# Mutating a minibinder against a STAS domain-containing protein

The target is a STAS domain-containing protein from the Rhizobium/Agrobacterium group.

Target sequence: MVPETLTLPSSLSIRGAATIHESLLDALKANKAVTVEIPADANADLSFIQLIEASRLYARAEGKYITLTKPASQGVLDTLRRGGFLTDMDEASRLFWLHGKEMQ

Starting binder sequence: MSAREKLREVLEEEGVKDPLIYEGVPFSFFIEPGNKVRLYLLKAEDEEKARKKYPGYKEILRAQREYIEEMVEELREDGYDAEIKILRVELD

In silico complex, binder last:
Amino acid sequence: MVPETLTLPSSLSIRGAATIHESLLDALKANKAVTVEIPADANADLSFIQLIEASRLYARAEGKYITLTKPASQGVLDTLRRGGFLTDMDEASRLFWLHGKEMQ
Amino acid sequence: MSAREKLREVLEEEGVKDPLIYEGVPFSFFIEPGNKVRLYLLKAEDEEKARKKYPGYKEILRAQREYIEEMVEELREDGYDAEIKILRVELD
């Protein structure tokens, strides 16, 4: 199985969340495995983190797979930290967001 | 009634179709197309139970509240009809 790569724009804020939501949903409806590419310079806010977390829930319920091409960039990591997601992060979330890296 | 069921009822009452609802943290949001944006913060009715299920519950809730307050201010500056809505729920 060859995973479908979904490349996201650099602006990942609530203002564009509806479009990002459609892109994620369409990719996961059409494919059993989706790899998401987040540009290294992306500006993400809390809404983006929630959209990805919702996508992980949807994929799990449908027997599908969603991954990131790279571990979270510094910008995304900062948003995860500000949103409280890094506190007691479970192993599955560490593998998803950080590819198993330890926090700095 | 679970937090997910309560939020789903609110979103259906507001006409939202197929909402994405994040589970496992005390924050969920809804975004409507156009200029209307609603951000939902879920607060536990039983704080002690929530602290046991979500270590650091009060700190996480405070962090996310502060984050979405900043988001709402920026949206309003850009002309969006943005509001924060607080729902008291039983977190499972």

Every structure and binding effect described here is computed, not measured.

## Candidate 1: L20T and P55K

Predicted affinity for the L20T/P55K variant stays about the same. The binder's Leu20 rests against target His21 and Ala54, whereas the smaller threonine only grazes His21 and Leu51. In another binder loop, Lys55 reaches target Asp88. Loss and gain may cancel, or neither may matter. The starting design remains the current lead.

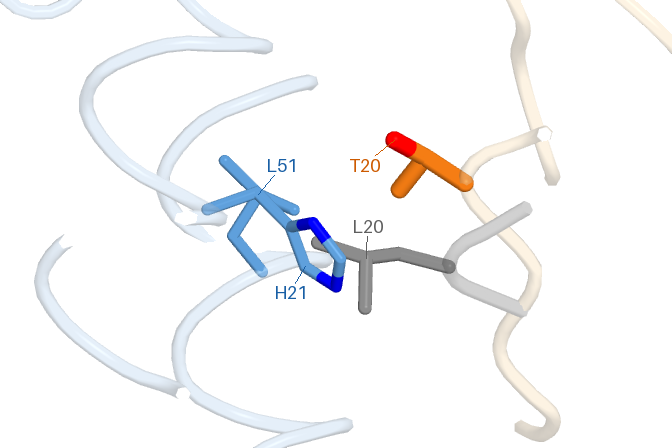
L20T near target His21 and Leu51, with the old binder laid onto the new pose (old side chain gray, new one orange, target residues blue). Throughout, dashed lines are the polar contacts of just the one model drawn; the discussion ignores those that don't recur across predictions.

## Candidate 2: F27Y and Y67N

Of the current lead and the F27Y/Y67N variant, the better predicted binder is the lead, by far. The binder's loop residue Phe27 touches target Leu46 and makes a backbone hydrogen bond to Gln50; tyrosine keeps neither contact. In helix 3, Asn67 hydrogen-bonds to the target's Leu46 backbone but gives up Asp45, Thr79 and Arg82. Either mutation could be responsible.

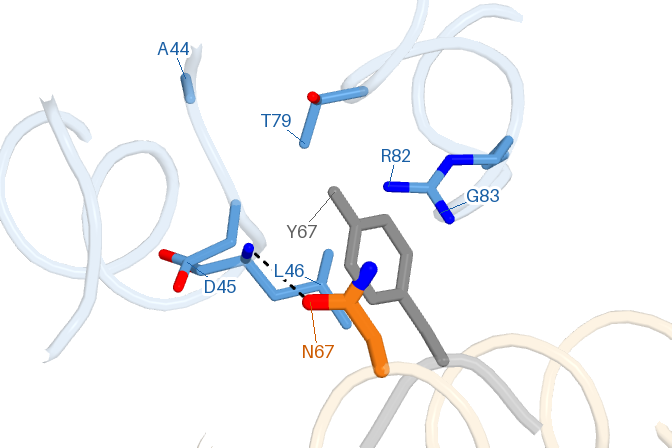
Y67N among target Asp45, Leu46, Thr79 and Arg82.

## Candidate 3: Y80L

Scoring Y80L suggests essentially unchanged binding, so the lead stays. In this binder loop, leucine lies against target Arg15 as tyrosine does, which implies that the aromatic ring is dispensable.

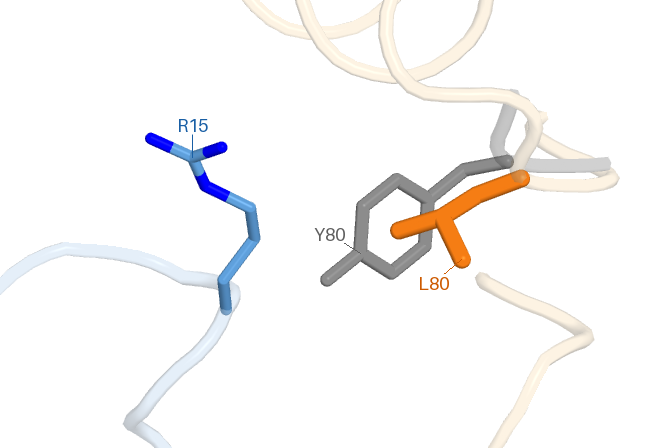
Y80L beside target Arg15.

## Candidate 4: E70P and L75M

With E70P and L75M, the prediction is weaker binding. Proline removes the binder's salt bridge to target Arg82 and may also strain helix 3. Further along that helix, Met75 keeps target Ile14 but loses Arg15. Neither mutation is kept.

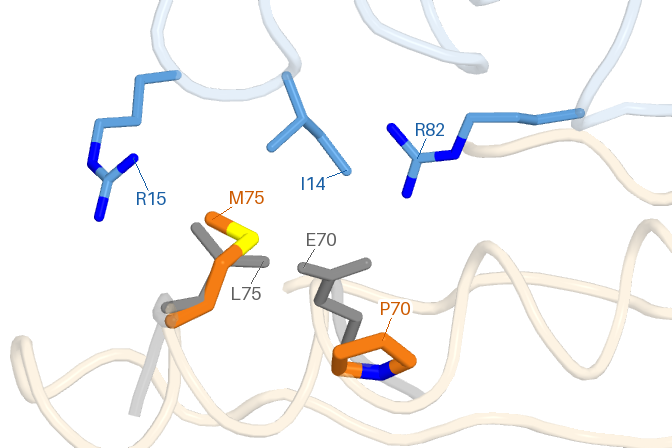
L75M and E70P with target Ile14, Arg15 and Arg82.

## Candidate 5: L39M

Predicted affinity for the L39M variant holds roughly steady, and the lead stands. Either hydrophobic side chain reaches target Ile14 from the binder's second strand. Binder Tyr80 loses contact with target Arg15, at no apparent cost.

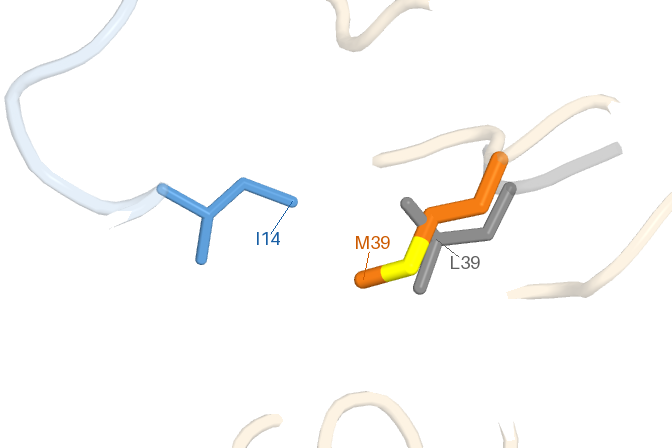
L39M beside target Ile14.

## Candidate 6: I31V and P55K

Between the current lead and the I31V/P55K variant, the prediction favors neither. Valine, though shorter, preserves the first strand's contact with target Ile14. Binder Lys55 again meets target Asp88 without evident benefit, despite their opposite charges. Both mutations are dropped.

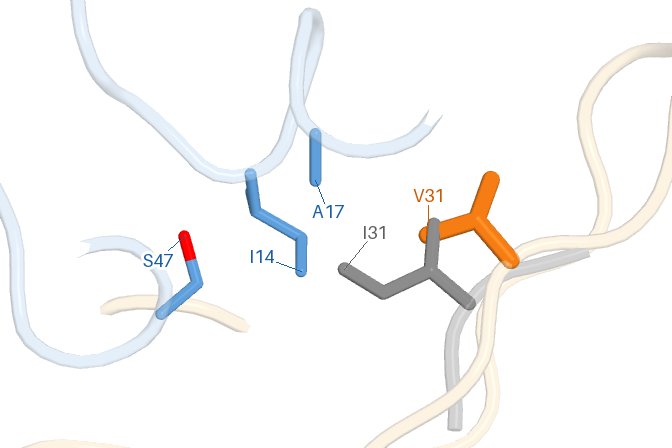
I31V with target Ile14, Ala17 and Ser47.

## Candidate 7: L20S

Scoring L20S suggests better binding to the target. The small, polar serine gives up leucine's contacts with target His21 and Ala54 and finds no stable partner, so the contacts do not explain the gain. Threonine here, paired with P55K, brings no such benefit. The L20S variant becomes the current lead.

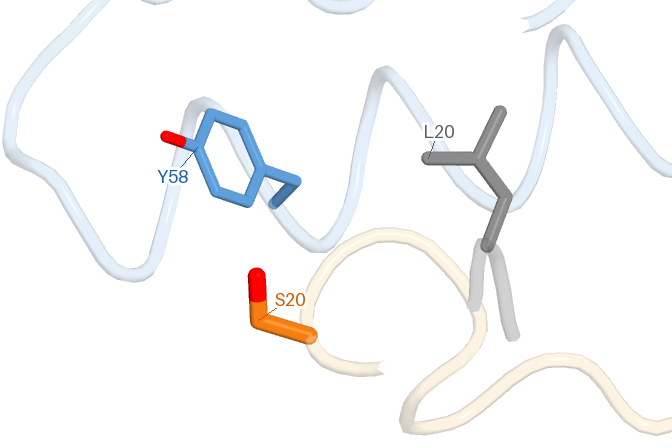
L20S near target Tyr58, with the old binder laid onto the new pose.

## Candidate 8: I31M

The I31M variant is expected to bind about as well as the lead, which is retained. Methionine loses the contact with target Ile14. Together with the valine result, this suggests that binder position 31 contributes little.

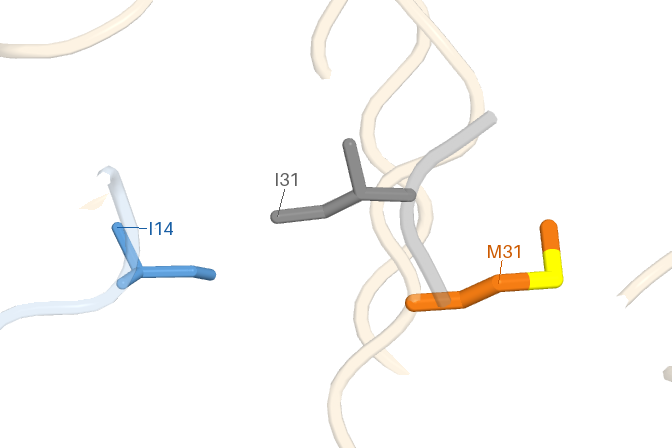
I31M near target Ile14.

## Candidate 9: F27E

Predicted affinity for the F27E variant goes down. The binder's Phe27 leans on target Leu46, while glutamate makes no lasting contact. A charged group is probably a poor substitute for a ring beside this nonpolar residue, and Phe27 stays.

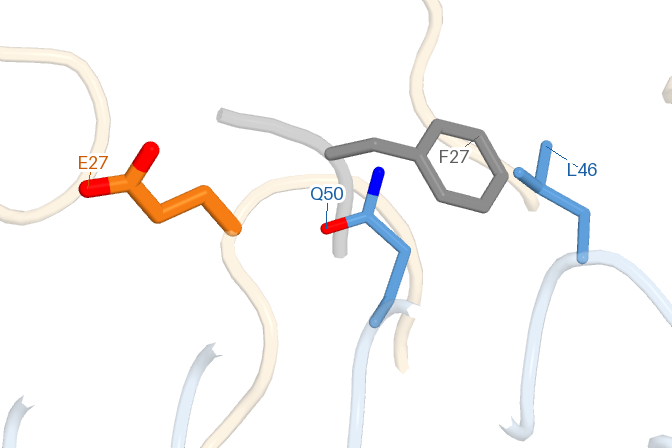
F27E near target Leu46 and Gln50.

## Candidate 10: E70M and L75M

Of the current lead and the E70M/L75M variant, the lead is modelled as much the better binder. Binder Met70 touches target Arg82 but cannot form a salt bridge, and Met75 adds target Arg15 to its Ile14 contact. The lost charge pair is a plausible cause here and in candidate 4, but both carry L75M, so the effects cannot be separated.

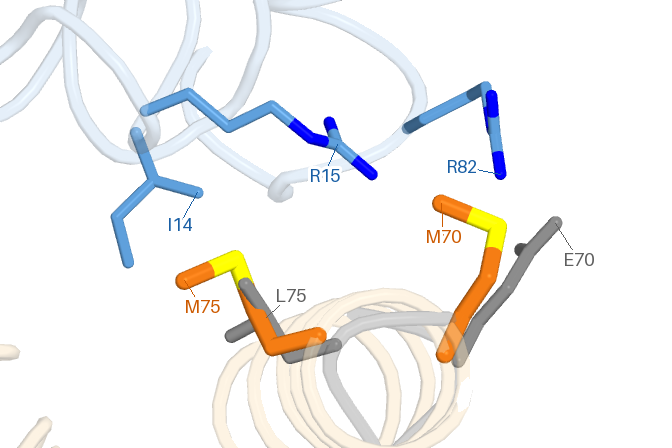
L75M and E70M with target Ile14, Arg15 and Arg82.

## Candidate 11: G24N and G56S

Scoring G24N with G56S points to stronger binding. Two binder loop glycines acquire side chains: Ser56 hydrogen-bonds to target Asp88, which glycine only skims, and Asn24 brushes target Leu57. Binder Ile21 also gains target Leu24 and Ala54, and binder Tyr22 gains Leu51. The benefit could come from either loop, and both mutations join the current lead.

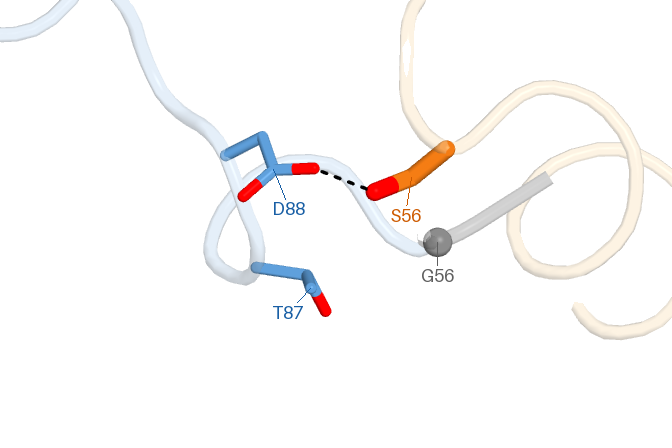
G56S beside target Thr87 and Asp88.

## Candidate 12: Y67L

For Y67L, the computed result is weaker binding. Leucine retains target Leu46 and Arg82 but loses Asp45 and Thr79. This single mutation suggests that helix 3 needs tyrosine's broad side chain to span the patch, which also fits candidate 2. Tyr67 stays.

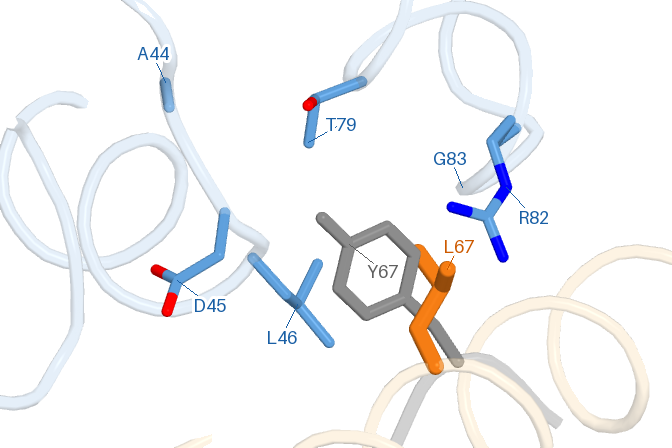
Y67L among target Asp45, Leu46, Thr79 and Arg82.

## Candidate 13: I60N and Y80S

Predicted affinity for the I60N/Y80S variant falls, and it is set aside. In helix 3, Asn60, like isoleucine, only skims the target around Gly83 and Gly84, while binder Ser80 loses target Arg15. Contacts shift elsewhere too: binder Pro26 and Ser28 lose backbone hydrogen bonds to target Gln50, although Ser28 forms another bond to it. No single cause stands out.

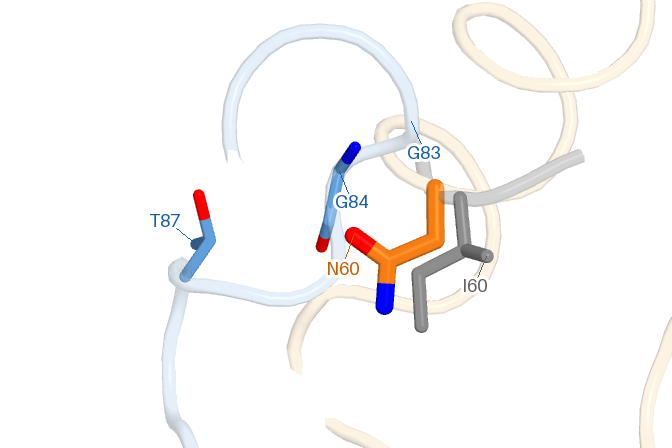
I60N near target Gly83, Gly84 and Thr87.

## Candidate 14: Y22L and P26Q

Of the current lead and the Y22L/P26Q variant, the better predicted binder is the variant. Binder Leu22 keeps target His21 but releases Leu51 and Ala54, and Gln26 trades proline's backbone hydrogen bond to target Gln50 for contact with Leu57. In the same loop, Asn24 settles against target Ala54 and Leu57, and Ile21 gains target Ser55. The loop as a whole seems to fit the target's helices better. Both mutations are carried forward.

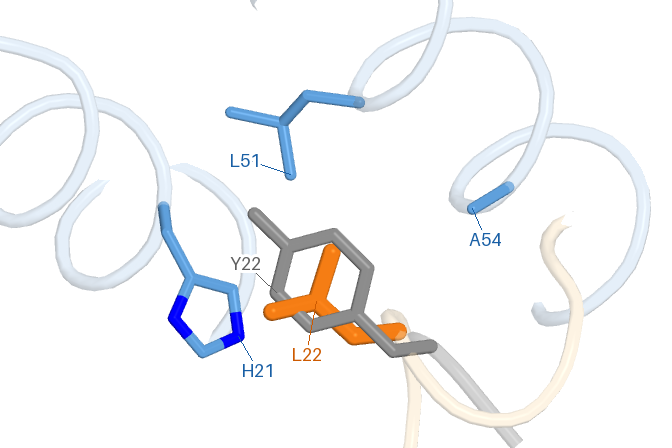
Y22L with target His21, Leu51 and Ala54.

## Candidate 15: N24G and E59S

Scoring N24G with E59S suggests far poorer binding. The binder's Asn24 sits against target Ala54, Leu57 and Tyr58, whereas glycine hardly reaches the first two. Binder position 59 only grazes target Thr87 either way, so N24G is the likelier cause, though it is not tested alone. The lead stands.

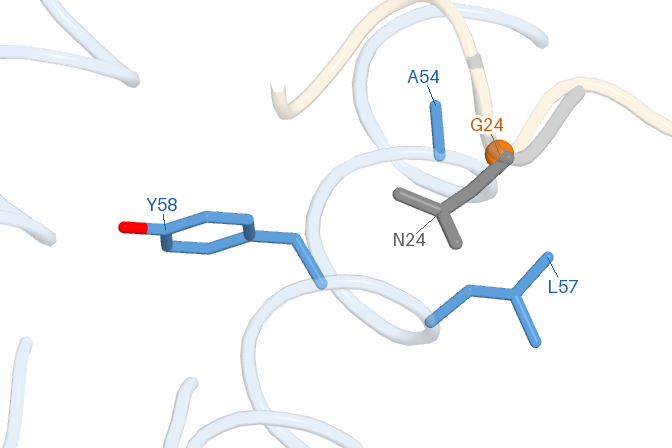
N24G with target Ala54, Leu57 and Tyr58.

## Candidate 16: Q26Y and E32V

The Q26Y/E32V variant is expected to bind less well and is not kept. Binder Tyr26 loses target Leu57. Binder Val32 holds on to target Ile14 but loses Arg15, whose positive charge presumably suits glutamate better. Either loop change could account for the decline.

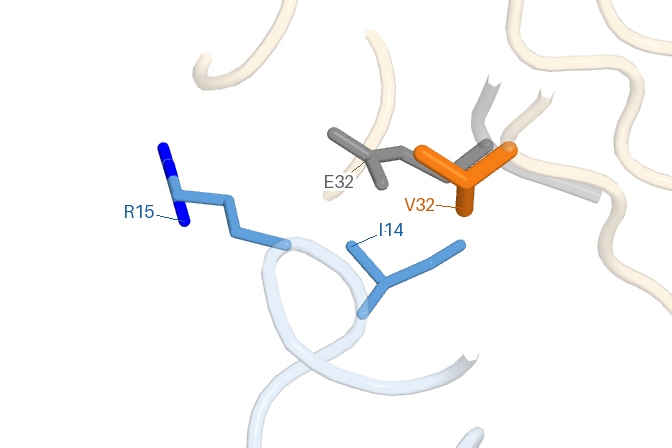
E32V near target Ile14 and Arg15.

## Candidate 17: F30P

Predicted affinity for the F30P variant drops. From the binder's first strand, Phe30 spans target Ile14, Leu46, Ser47 and Gln50, while proline reaches only Ile14 and Ser47. Binder Ile68 also loses Leu46. Reduced hydrophobic packing is a likely cause, and proline may distort the strand as well. Phe30 stays.

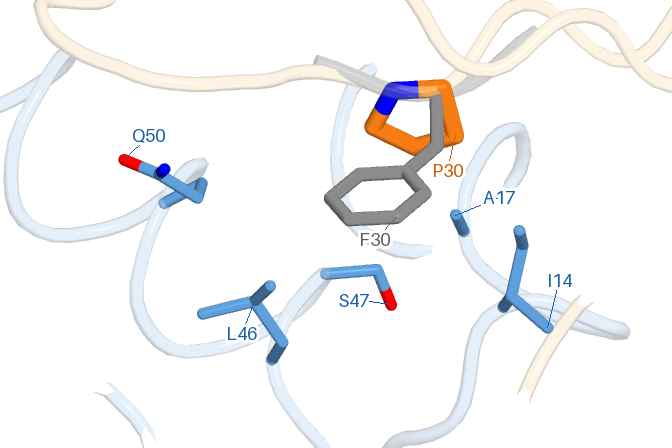
F30P among target Ile14, Leu46, Ser47 and Gln50.

## Candidate 18: D18E and Y80A

Between the current lead and the D18E/Y80A variant, the prediction favors the lead. The binder's loop residue Asp18 touches target Leu25 and forms a salt bridge with Lys29. Glutamate has the same charge yet loses both, which suggests that length matters. Binder Ala80 scarcely reaches target Arg15 and may share the blame.

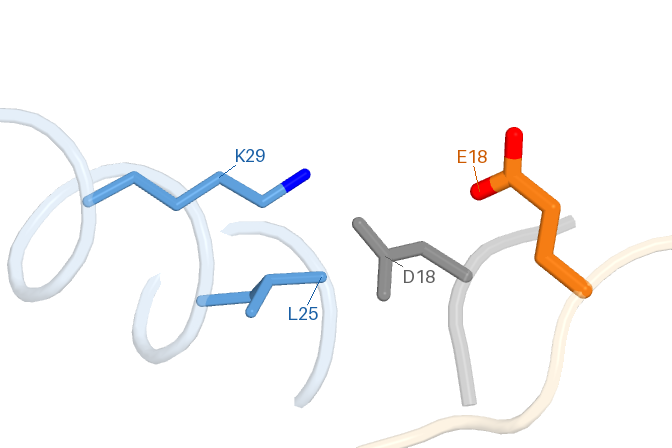
D18E near target Leu25 and Lys29.

## Candidate 19: N24G and E70D

With N24G and E70D, modelled binding weakens, and the lead is unchanged. Binder Asp70 preserves the salt bridge to target Arg82, while Gly24 loses target Ala54 and Tyr58 and only brushes Leu57. As in candidate 15, suspicion falls on removing Asn24, although the shorter acid may contribute.

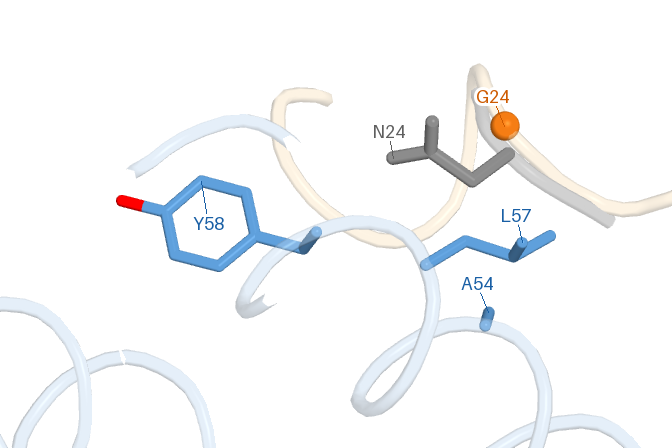
N24G near target Ala54, Leu57 and Tyr58.

## The final design

The best design is candidate 14, which carries L20S, Y22L, G24N, P26Q and G56S. It is predicted to bind far better than the starting design, and its interface is modelled with confidence.

Final sequence: MSAREKLREVLEEEGVKDPSILENVQFSFFIEPGNKVRLYLLKAEDEEKARKKYPSYKEILRAQREYIEEMVEELREDGYDAEIKILRVELD

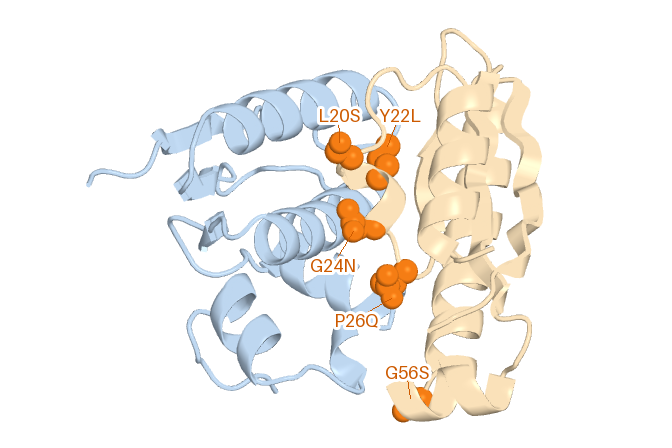
The final complex, with the target pale blue, the binder pale orange and side chains that differ from the start as orange spheres.

## What this target wants from a binder

The predictions favor large aromatic side chains around target Leu46: Phe30 on the binder's first strand and Tyr67 on helix 3. Target Ile14 meets the binder's nonpolar Val37, Met71 and Leu75, and nearby binder positions 31 and 39 tolerate the hydrophobic swaps tried.

Against the target helices bearing His21 and Ala54 to Tyr58, the favored binder loop combines a small Ser20, hydrophobic Ile21 and Leu22, and the amides Asn24 and Gln26. The favored polar pairings are binder Asp18 with target Lys29, Glu70 with target Arg82, and Ser56 with target Asp88, although the support for each comes from paired mutations.

The predictions argue against shrinking Tyr67, putting proline at position 30 or placing an acid at position 27. Less certainly, they disfavor glycine at 24, a longer acid at 18, losing the charge at 32 or 70, and a very small side chain at 80.